# A nanobody against a RimI-like acetylase

The target is a RimI-like ribosomal protein S18 acetylase from Bacillota, possibly a single domain of it. The site takes in a helix and the loop after it, a second loop running into a short helix, part of a strand, and a stretch near the C-terminus. Every structure and outcome described here is computed, not measured.

Target sequence: MNLQFEIRKATIQDIEEIVRLRLELFKELGEVQSVQEEALAITATRKYLEEALSNNEFISFLALSNHHVISISGMVLFKRPPYLENLNGLEAYILNMYTIPEYRGKGLARTLLQNCIEECKKIGVKRIWLHASNDGMPLYKSMGFTFKNNEMELFI

Starting nanobody: QVQLQESGGGLVQAGGSLRLSCAASGTITRGYEMGWYRQAPGKEREFVATISYRGSTFYADSVKGRFTISRDNAKNTVYLQMNSLKPEDTAVYYCAVQSILRPGGYYWGQGTQVTVSS

The two are predicted to dock like this:
Amino acid sequence: MNLQFEIRKATIQDIEEIVRLRLELFKELGEVQSVQEEALAITATRKYLEEALSNNEFISFLALSNHHVISISGMVLFKRPPYLENLNGLEAYILNMYTIPEYRGKGLARTLLQNCIEECKKIGVKRIWLHASNDGMPLYKSMGFTFKNNEMELFI
Amino acid sequence: QVQLQESGGGLVQAGGSLRLSCAASGTITRGYEMGWYRQAPGKEREFVATISYRGSTFYADSVKGRFTISRDNAKNTVYLQMNSLKPEDTAVYYCAVQSILRPGGYYWGQGTQVTVSS
């Protein structure tokens, strides 16, 4: 196999590629079904990334082939009131795990997730969490993620 | 908003079978996966099985080979066929629907009791 992948942290210059792949994920999952919905999602996502990448509230790792992003991961950083297992209150939520279909099965999701975890260690994140898809479940279990089952929510 | 209603629980002797059903009301997209969890008295709720919109399944090791999860997307209903039941399977079984795109995307049913006697 002659494929070589560049792995690196995203910068502001990568916003349009991140938006593109996030929209591909939404379409694959049926969350965006019209041109109007797509345009709203693109606009909102770009605006978010312009601020969040600049202030380190969002960190993303990319895999590239021939200068094109083919796999992404992302994490949202946020701070909670401290608790005994996490006295700095810093947490990361993993999302945007997406690899375009022709590049799946090559370990890219594992590599990008490993980069996210290492970055979390460097910046002092004590709790990493996510909502796993069935396809991602074996990977996340293998990396030490365990289930949490007591979430409740209310939309207002 | 998704509301869930489980059915099919009951009392069964070891080695027996039960089939659980869970109907979801509301809109379910391909970004929602359906599953089953269980909670025995005094224990934390534990994962049993999940199934994606396209039918991909994942099982806890303790039930693999004995339980089968399936779903009917037209009816927004998930099923759990439980065979070769053991007393250790005694628990309240909860249906869950989960969005994989956002924090807090879980919806839970009220639970149905499964009791396996020796």
């Amino acid at each position: 196999m002659n494929l070589q992948f560049e792995i690196r942290k995203a910068t502001i210059q990568d916003i349009e590629e991140i938006v593109r792949l996030r929209l591909e994920l939404f379409k694959e999952l049926g969350e965006v079904q019209s041109v109007q919905e797509e345009a709203l999602a693109i606009t909102a996502t770009r605006k978010y990334l312009e601020e969040a990448l600049s202030n380190n509230e969002f960190i993303s790792f990319l895999a590239l082939s021939n200068h094109h992003v083919i796999s992404i991961s992302g994490m949202v950083l946020f701070k909670r009131p401290p608790y005994l297992e996490n006295l700095n209150g810093l947490e990361a939520y993993i999302l945007n795990m997406y690899t375009i279909p022709e590049y799946r099965g090559k370990g890219l999701a594992r590599t990008l997730l490993q980069n996210c975890i290492e970055e979390c260690k460097k910046i002092g994140v004590k709790r990493i969490w996510l909502h796993a898809s069935n396809d991602g479940m074996p990977l996340y279990k293998s990396m030490g993620f365990t289930f949490k089952n007591n979430e409740m929510e209310l939309f207002i | 908003q998704v509301q869930l209603q489980e059915s099919g629980g009951g009392l069964v002797q070891a080695g027996g079978s039960l089939r659980l059903s869970c109907a979801a009301s509301g809109t379910i997209t391909r970004g929602y996966e359906m599953g089953w969890y269980r909670q025995a008295p005094g224990k934390e709720r534990e994962f049993v099985a999940t199934i994606s919109y396209r039918g991909s399944t994942f099982y806890a090791d303790s039930v693999k080979g004995r339980f089968t999860i399936s779903r009917d997307n037209a009816k927004n209903t998930v099923y759990l066929q439980m065979n070769s039941l053991k007393p250790e399977d005694t628990a309240v079984y909860y249906c869950a629907v989960q969005s994989i795109l956002r924090p807090g995307g879980y919806y839970w049913g009220q639970g149905t009791q499964v009791t396996v006697s020796s």

Numbering runs sequentially along each chain, with no antibody scheme. Every replacement is in the binder, and each mutant is built from and compared with the running best. That is initially the starting design, which the prediction cannot place reliably on the target.

## The binding loops

Q: What follows from Gly31Tyr in CDR1 together with Arg54Tyr in CDR2?

A: Neither original residue has a known partner. The mutant ranks lower and is dropped. Its placement is also uncertain, so contacts cannot explain the result.

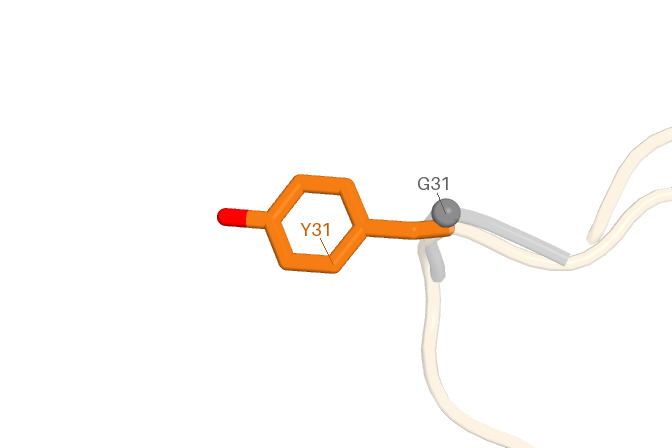
Gly31Tyr, with the old binder laid onto the new pose and no target residue near enough to draw; close-ups show old side chains in gray, new ones in orange and target residues in blue. Here and below, any dashes link polar atoms that lie close in one sampled model; the discussion ignores those that don't recur across predictions.

Q: How does Ile100Asn fare in CDR3?

A: The isoleucine has no dependable contacts to start from. The replacement is expected to hurt. The binder still lacks a settled position, so the loss of a hydrophobic side chain is only a possible cause.

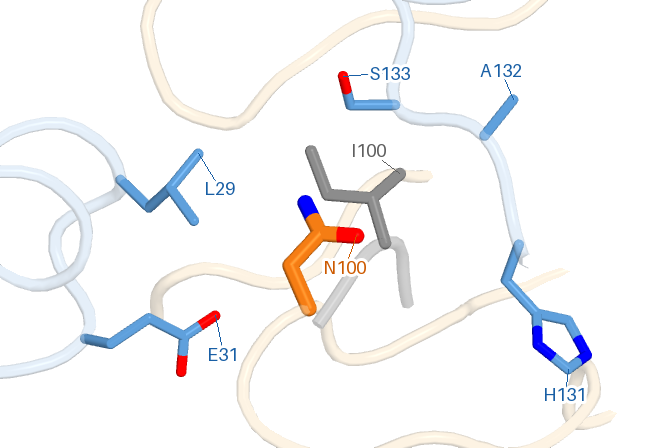
Ile100Asn with target Leu29, Glu31 and His131 to Ser133.

Q: What does Gln98Tyr do in CDR3?

A: The glutamine's partners are likewise unknown. The mutant ranks about level, and the starting design stays. The tyrosine only grazes target Ala132, Asn134 and Met137, perhaps too lightly to matter.

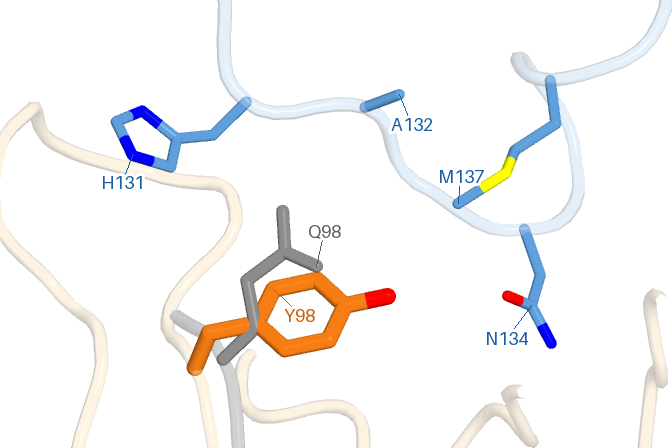
Gln98Tyr with target His131, Ala132, Asn134 and Met137.

Q: What about Glu33Asp in CDR1 with Leu101Ile in CDR3?

A: Neither old residue has a defined place on the target. The pair comes out ahead in the prediction and becomes the running best. Asp33 lies against target Ser133 and Asn134 and hydrogen-bonds to the Asn134 backbone. Ile101 nestles against target Leu25, Phe26, Leu29 and Glu31. A short polar anchor and a branched hydrophobic side chain plausibly suit these two surfaces, but the credit cannot be divided.

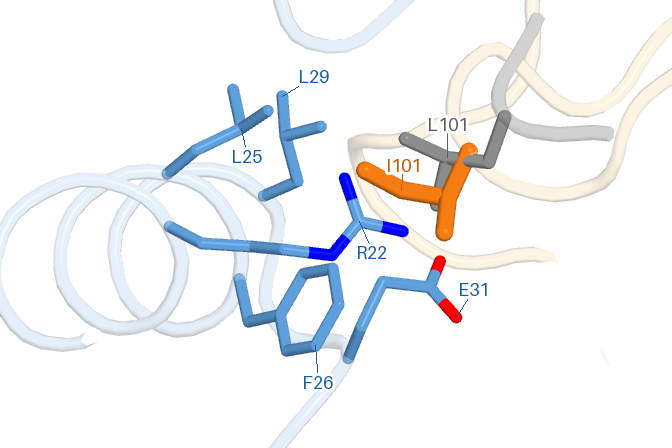
Leu101Ile with target Arg22, Leu25, Phe26, Leu29 and Glu31.

## The target's helix end and the stretch around Asn134

Q: What is the effect of Arg30Thr in CDR1?

A: The arginine hydrogen-bonds to the backbone of target Lys27 and Glu28, and rests against target Leu29, with which it also bonds backbone to backbone. Predicted affinity decreases sharply, and the binder loses its defined placement. Threonine probably lacks the reach and positive charge to engage the carbonyls exposed at the end of this helix.

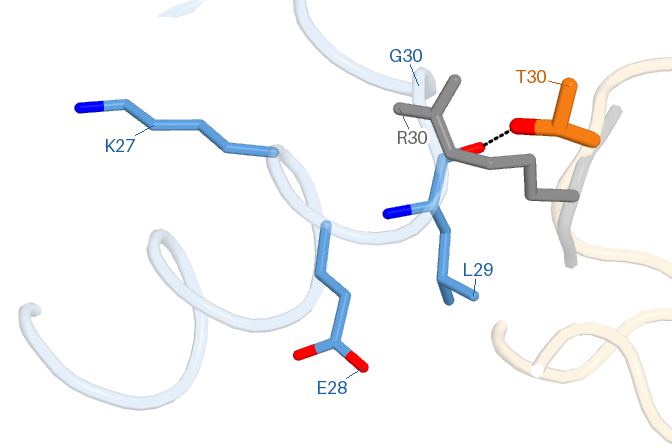
Arg30Thr with target Lys27 to Gly30.

Q: How does Gln98Tyr fare with Asp33 and Ile101 in place?

A: Here the glutamine hydrogen-bonds to the backbone of target Ala132. The mutant is far inferior by the score, and no reliable complex emerges. In this arrangement, the ring may cost that bond without finding room for itself.

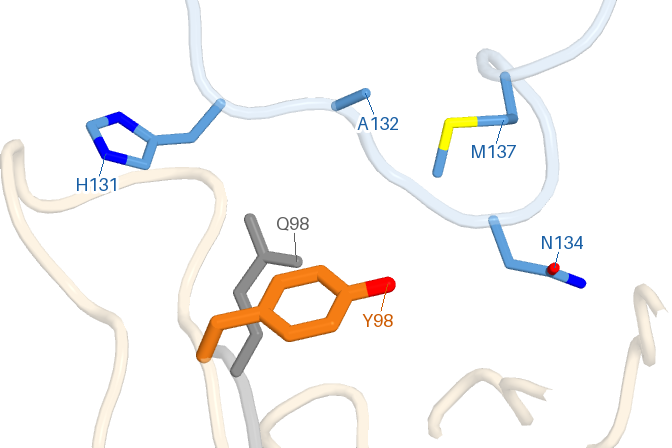
Gln98Tyr with target His131, Ala132, Asn134 and Met137.

Q: What happens with Phe58Ala in CDR2?

A: The ring lies against target Met137 and Pro138. The mutant falls far behind in the prediction and cannot be positioned with confidence. Alanine's methyl group is presumably too small to cover this nonpolar patch.

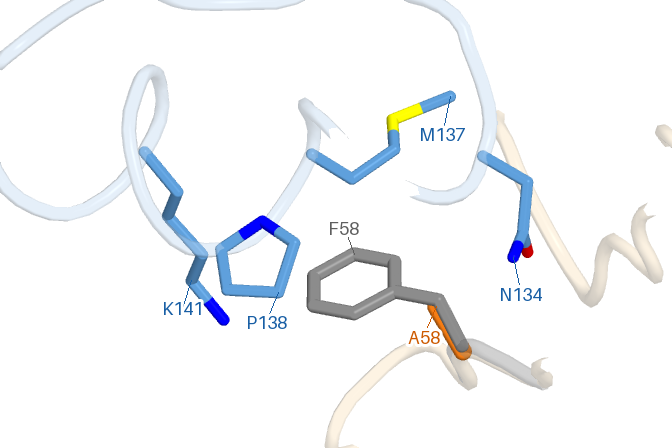
Phe58Ala, laid onto the earlier design's pose, with target Asn134, Met137, Pro138 and Lys141.

Q: What comes of Gly31Asp in CDR1 with Ser56Glu in CDR2?

A: The glycine bonds backbone to backbone with target Leu29, and the serine hydrogen-bonds to target Asn134 through both backbone and side chain. The pair is expected to hurt badly, and the pose becomes uncertain. New negative charges near target Glu31 and Asp135 could be repelled, or the loop may need glycine's flexibility. Neither replacement can be singled out.

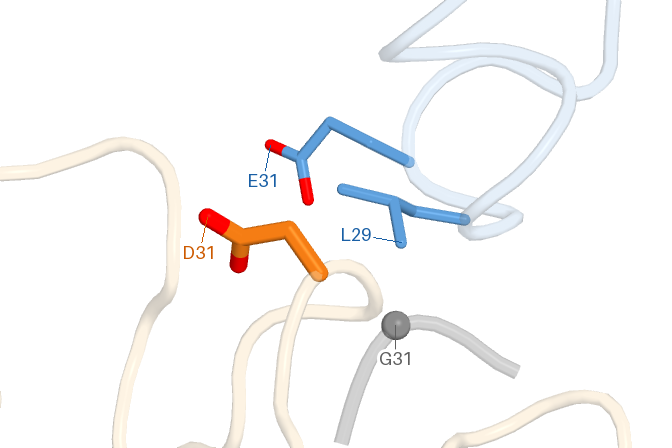
Gly31Asp with target Leu29 and Glu31.

## CDR2 and target Asn134

Q: What does Ile51Leu do?

A: The isoleucine only brushes target Asn134. Predicted affinity is essentially unchanged, and the running best stays. The backbones of binder Leu51 and Met34 now hydrogen-bond to Asn134, while binder Ser52 and Tyr53 bond to target Asp135 and Glu28, respectively. However, binder Arg30 loses its bonds to the backbone of target Glu28 and Leu29, and binder Arg45 loses its bond to target Asn149. Gains and losses appear to cancel.

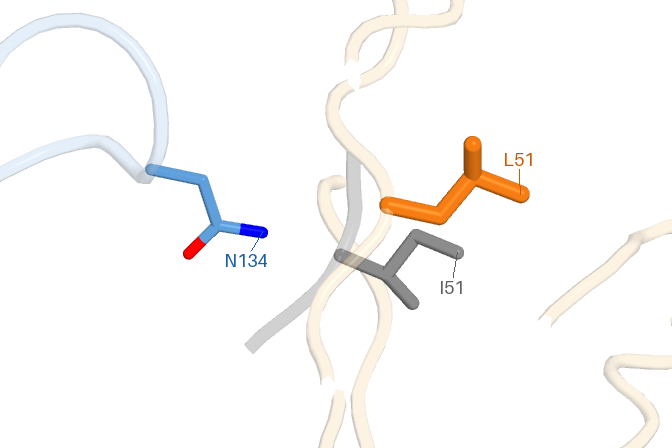
Ile51Leu with target Asn134.

Q: And Ile51Met?

A: It replaces the same lightly touching isoleucine. This mutant ranks lower. Met51 also bonds to target Asn134 through its backbone, and binder Ser52 and Tyr53 gain similar bonds. Binder Arg30 loses its backbone bond to target Leu29, Arg45 again lets go, and binder Phe47 leaves target Phe147. That lost aromatic contact may be what separates methionine from leucine.

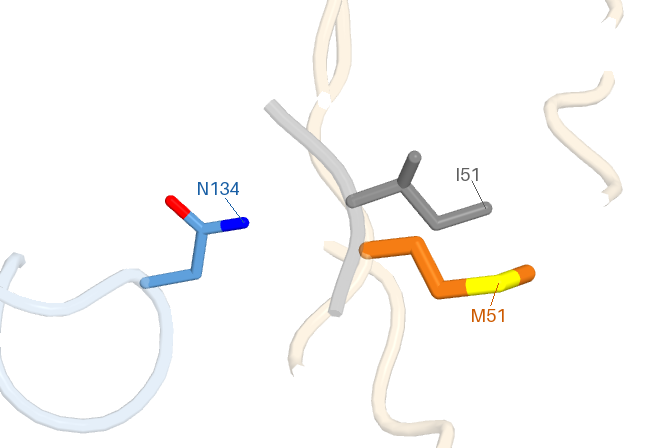
Ile51Met with target Asn134.

Q: How does Ser56Met fare?

A: The serine's hydroxyl and backbone both bond to target Asn134. The mutant comes out even in the prediction and is not kept. Methionine retains the backbone bond and leans on target Asp135, while the backbone of binder Thr50 gains a bond to Asn134. The hydroxyl therefore seems replaceable.

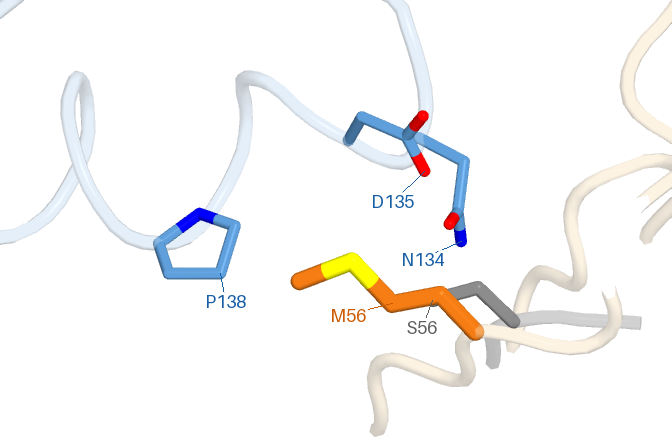
Ser56Met with target Asn134, Asp135 and Pro138.

Q: What follows from Thr50Asp?

A: The threonine sits against target Asn134 and Met137. Predicted affinity decreases steeply, and no trustworthy pose remains. A likely reason is that this close-fitting spot suits a small neutral residue, whereas a carboxylate would be costly to bury beside methionine.

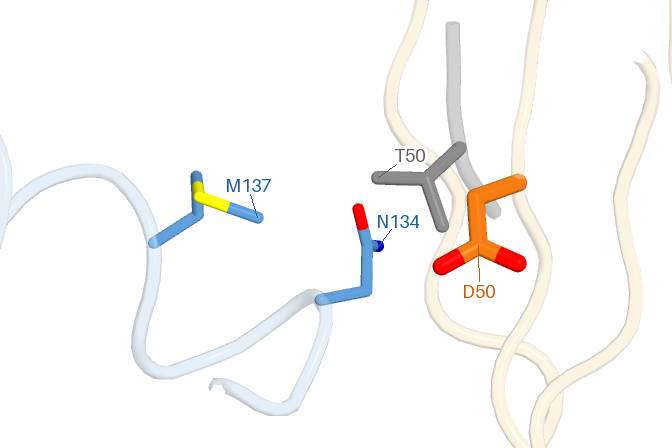
Thr50Asp with target Asn134 and Met137.

## CDR3 and its neighbours

Q: What does Ser99Arg do in CDR3?

A: The serine has no lasting contact with the target. The mutant is superior by the score and becomes the running best. Arg99 forms a salt bridge with target Glu31. Binder Thr29 gives up its contacts with that glutamate, and binder Arg30 loses its backbone bond to target Leu29, but the charge pairing apparently outweighs these losses.

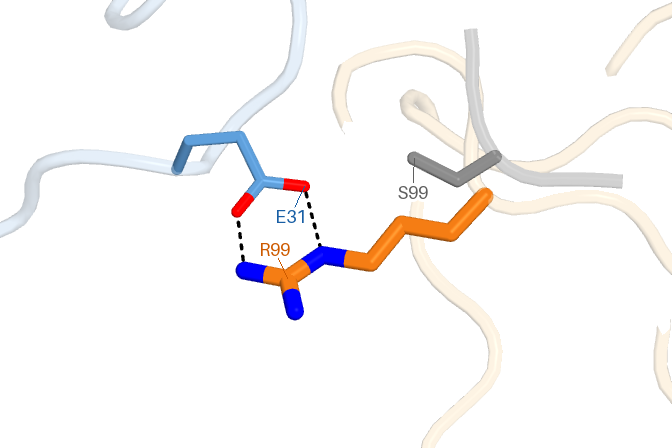
Ser99Arg with target Glu31.

Q: What is the effect of Ile100His?

A: The isoleucine fits against target Leu29 and Ser133. The replacement is expected to hurt. Histidine touches the same residues, so the contacts alone do not explain this. Since asparagine also ranked lower here, the position may prefer a nonpolar side chain.

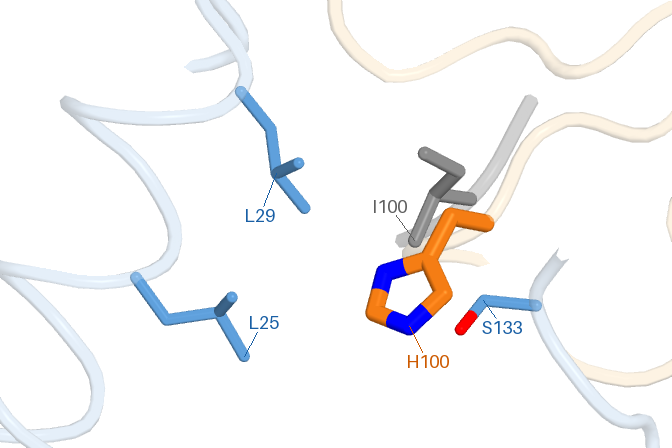
Ile100His with target Leu25, Leu29 and Ser133.

Q: What happens with Asp33Ser in CDR1?

A: The aspartate rests against target Asn134 and hydrogen-bonds to its backbone. The mutant ranks much lower. Serine hardly reaches Asn134, binder Ile101 leaves target Glu31, and binder Arg102 loses its salt bridge with target Glu153. New contacts from binder Thr50, Ser56 and Arg102 to target Asn134, Asp135 and Phe26, respectively, do not compensate. Aspartate's length and hydrogen bond probably help hold the neighbouring loops in register.

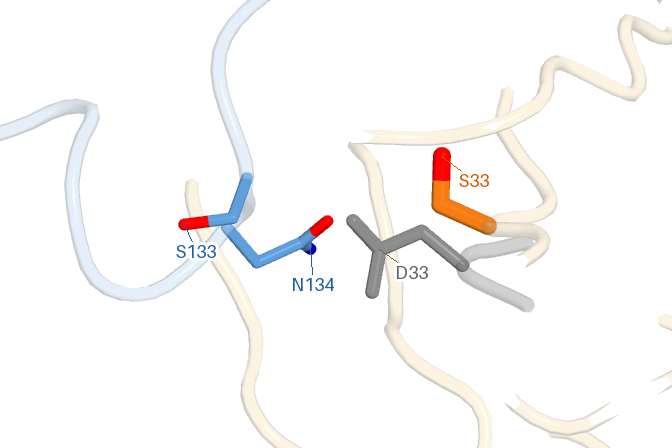
Asp33Ser with target Ser133 and Asn134.

Q: What about Thr50His in CDR2 with Arg99His in CDR3?

A: The threonine touches target Asn134 and Met137, and the arginine pairs with target Glu31. The mutant comes out far behind in the prediction, with its placement unresolved. A ring may crowd position 50, and a shorter, mostly neutral histidine is a poor substitute in a salt bridge. Either or both could be responsible.

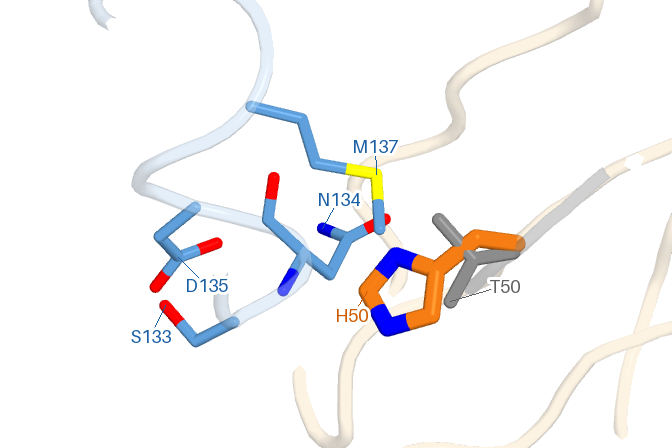
Thr50His, laid onto the earlier design's pose, with target Ser133, Asn134, Asp135 and Met137.

Q: How does Gln98Tyr fare beside Arg99?

A: The glutamine now only skims target His131, Ala132 and Ser133. Predicted affinity increases, and this mutant becomes the running best. The tyrosine settles against all three, and binder Thr29 gains a hydrogen bond to the backbone of target Leu29. This replacement was neutral at the start and strongly unfavorable just before Arg99 arrived. Arg99 may have shifted the loop, leaving glutamine no bond to lose and giving the ring room.

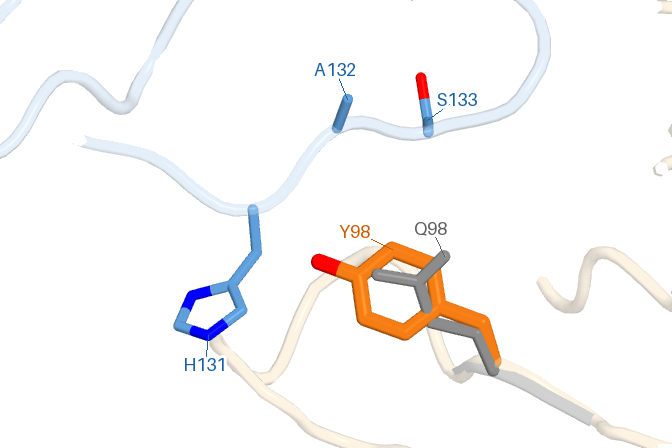
Gln98Tyr with target His131, Ala132 and Ser133.

Q: What comes of Tyr106Arg in CDR3?

A: The tyrosine makes glancing contact with target His131 and Ala132. The mutant is markedly inferior by the score. The pose shifts, leaving the arginine only lightly touching target Phe147 and Glu151. Binder Arg30 leaves target Glu28 and pairs with target Glu37, and binder Thr29 loses its bond to target Leu29. Binder Gly31 and Thr50 gain bonds to target Gly30 and Asn134, respectively. The tyrosine may support the shape of CDR3, something its sparse target contacts would not reveal.

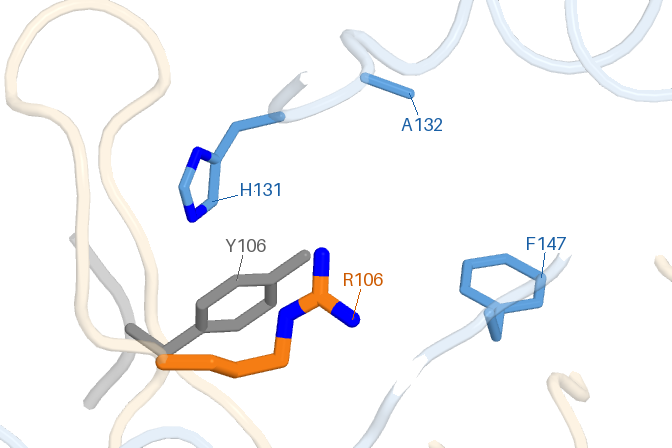
Tyr106Arg with target His131, Ala132 and Phe147.

## The whole interface

The best design overall carries Glu33Asp, Gln98Tyr, Ser99Arg and Leu101Ile. It ranks far higher than the start, and its predicted interface is moderately confident.

Final nanobody: QVQLQESGGGLVQAGGSLRLSCAASGTITRGYDMGWYRQAPGKEREFVATISYRGSTFYADSVKGRFTISRDNAKNTVYLQMNSLKPEDTAVYYCAVYRIIRPGGYYWGQGTQVTVSS

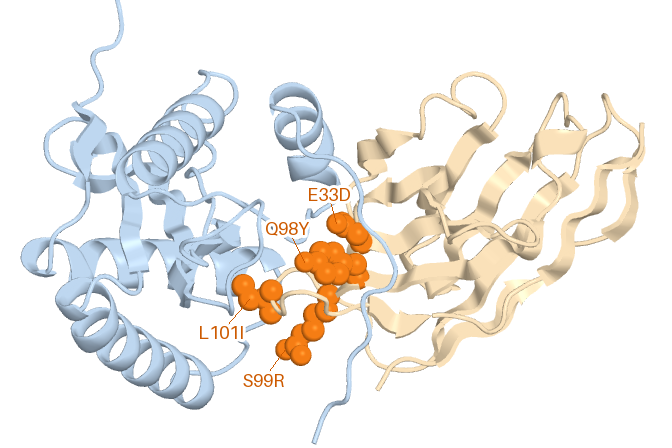
The final complex, with the target in pale blue, the binder in pale orange and the side chains that differ from the start as orange spheres.

At the target's helix end, the predictions favor a long hydrogen-bond donor, binder Arg30, reaching the backbone of Lys27 and Glu28. They favor nonpolar side chains at binder 100 and 101 against target Leu29, with 101 also covering Leu25 and Phe26, and arginine at 99 opposite target Glu31.

Around target Asn134, they favor aspartate at binder 33 and a small neutral residue at 50. Nearby, they favor an aromatic ring at 58 over target Met137 and Pro138, and tyrosine at 98 along target His131 to Ser133, provided Arg99 is present. The model also pairs binder Asp61 with target Lys141 and binder Arg102 with target Glu153, though neither position was varied.

Leucine at binder 51 and methionine at 56 are tolerated without gain. The predictions argue against shrinking 30, 33 or 58, placing a negative charge at 50, making 100 polar, or putting methionine at 51 or arginine at 106. Replacing Gly31 also calls for caution, although it was only tested alongside other replacements.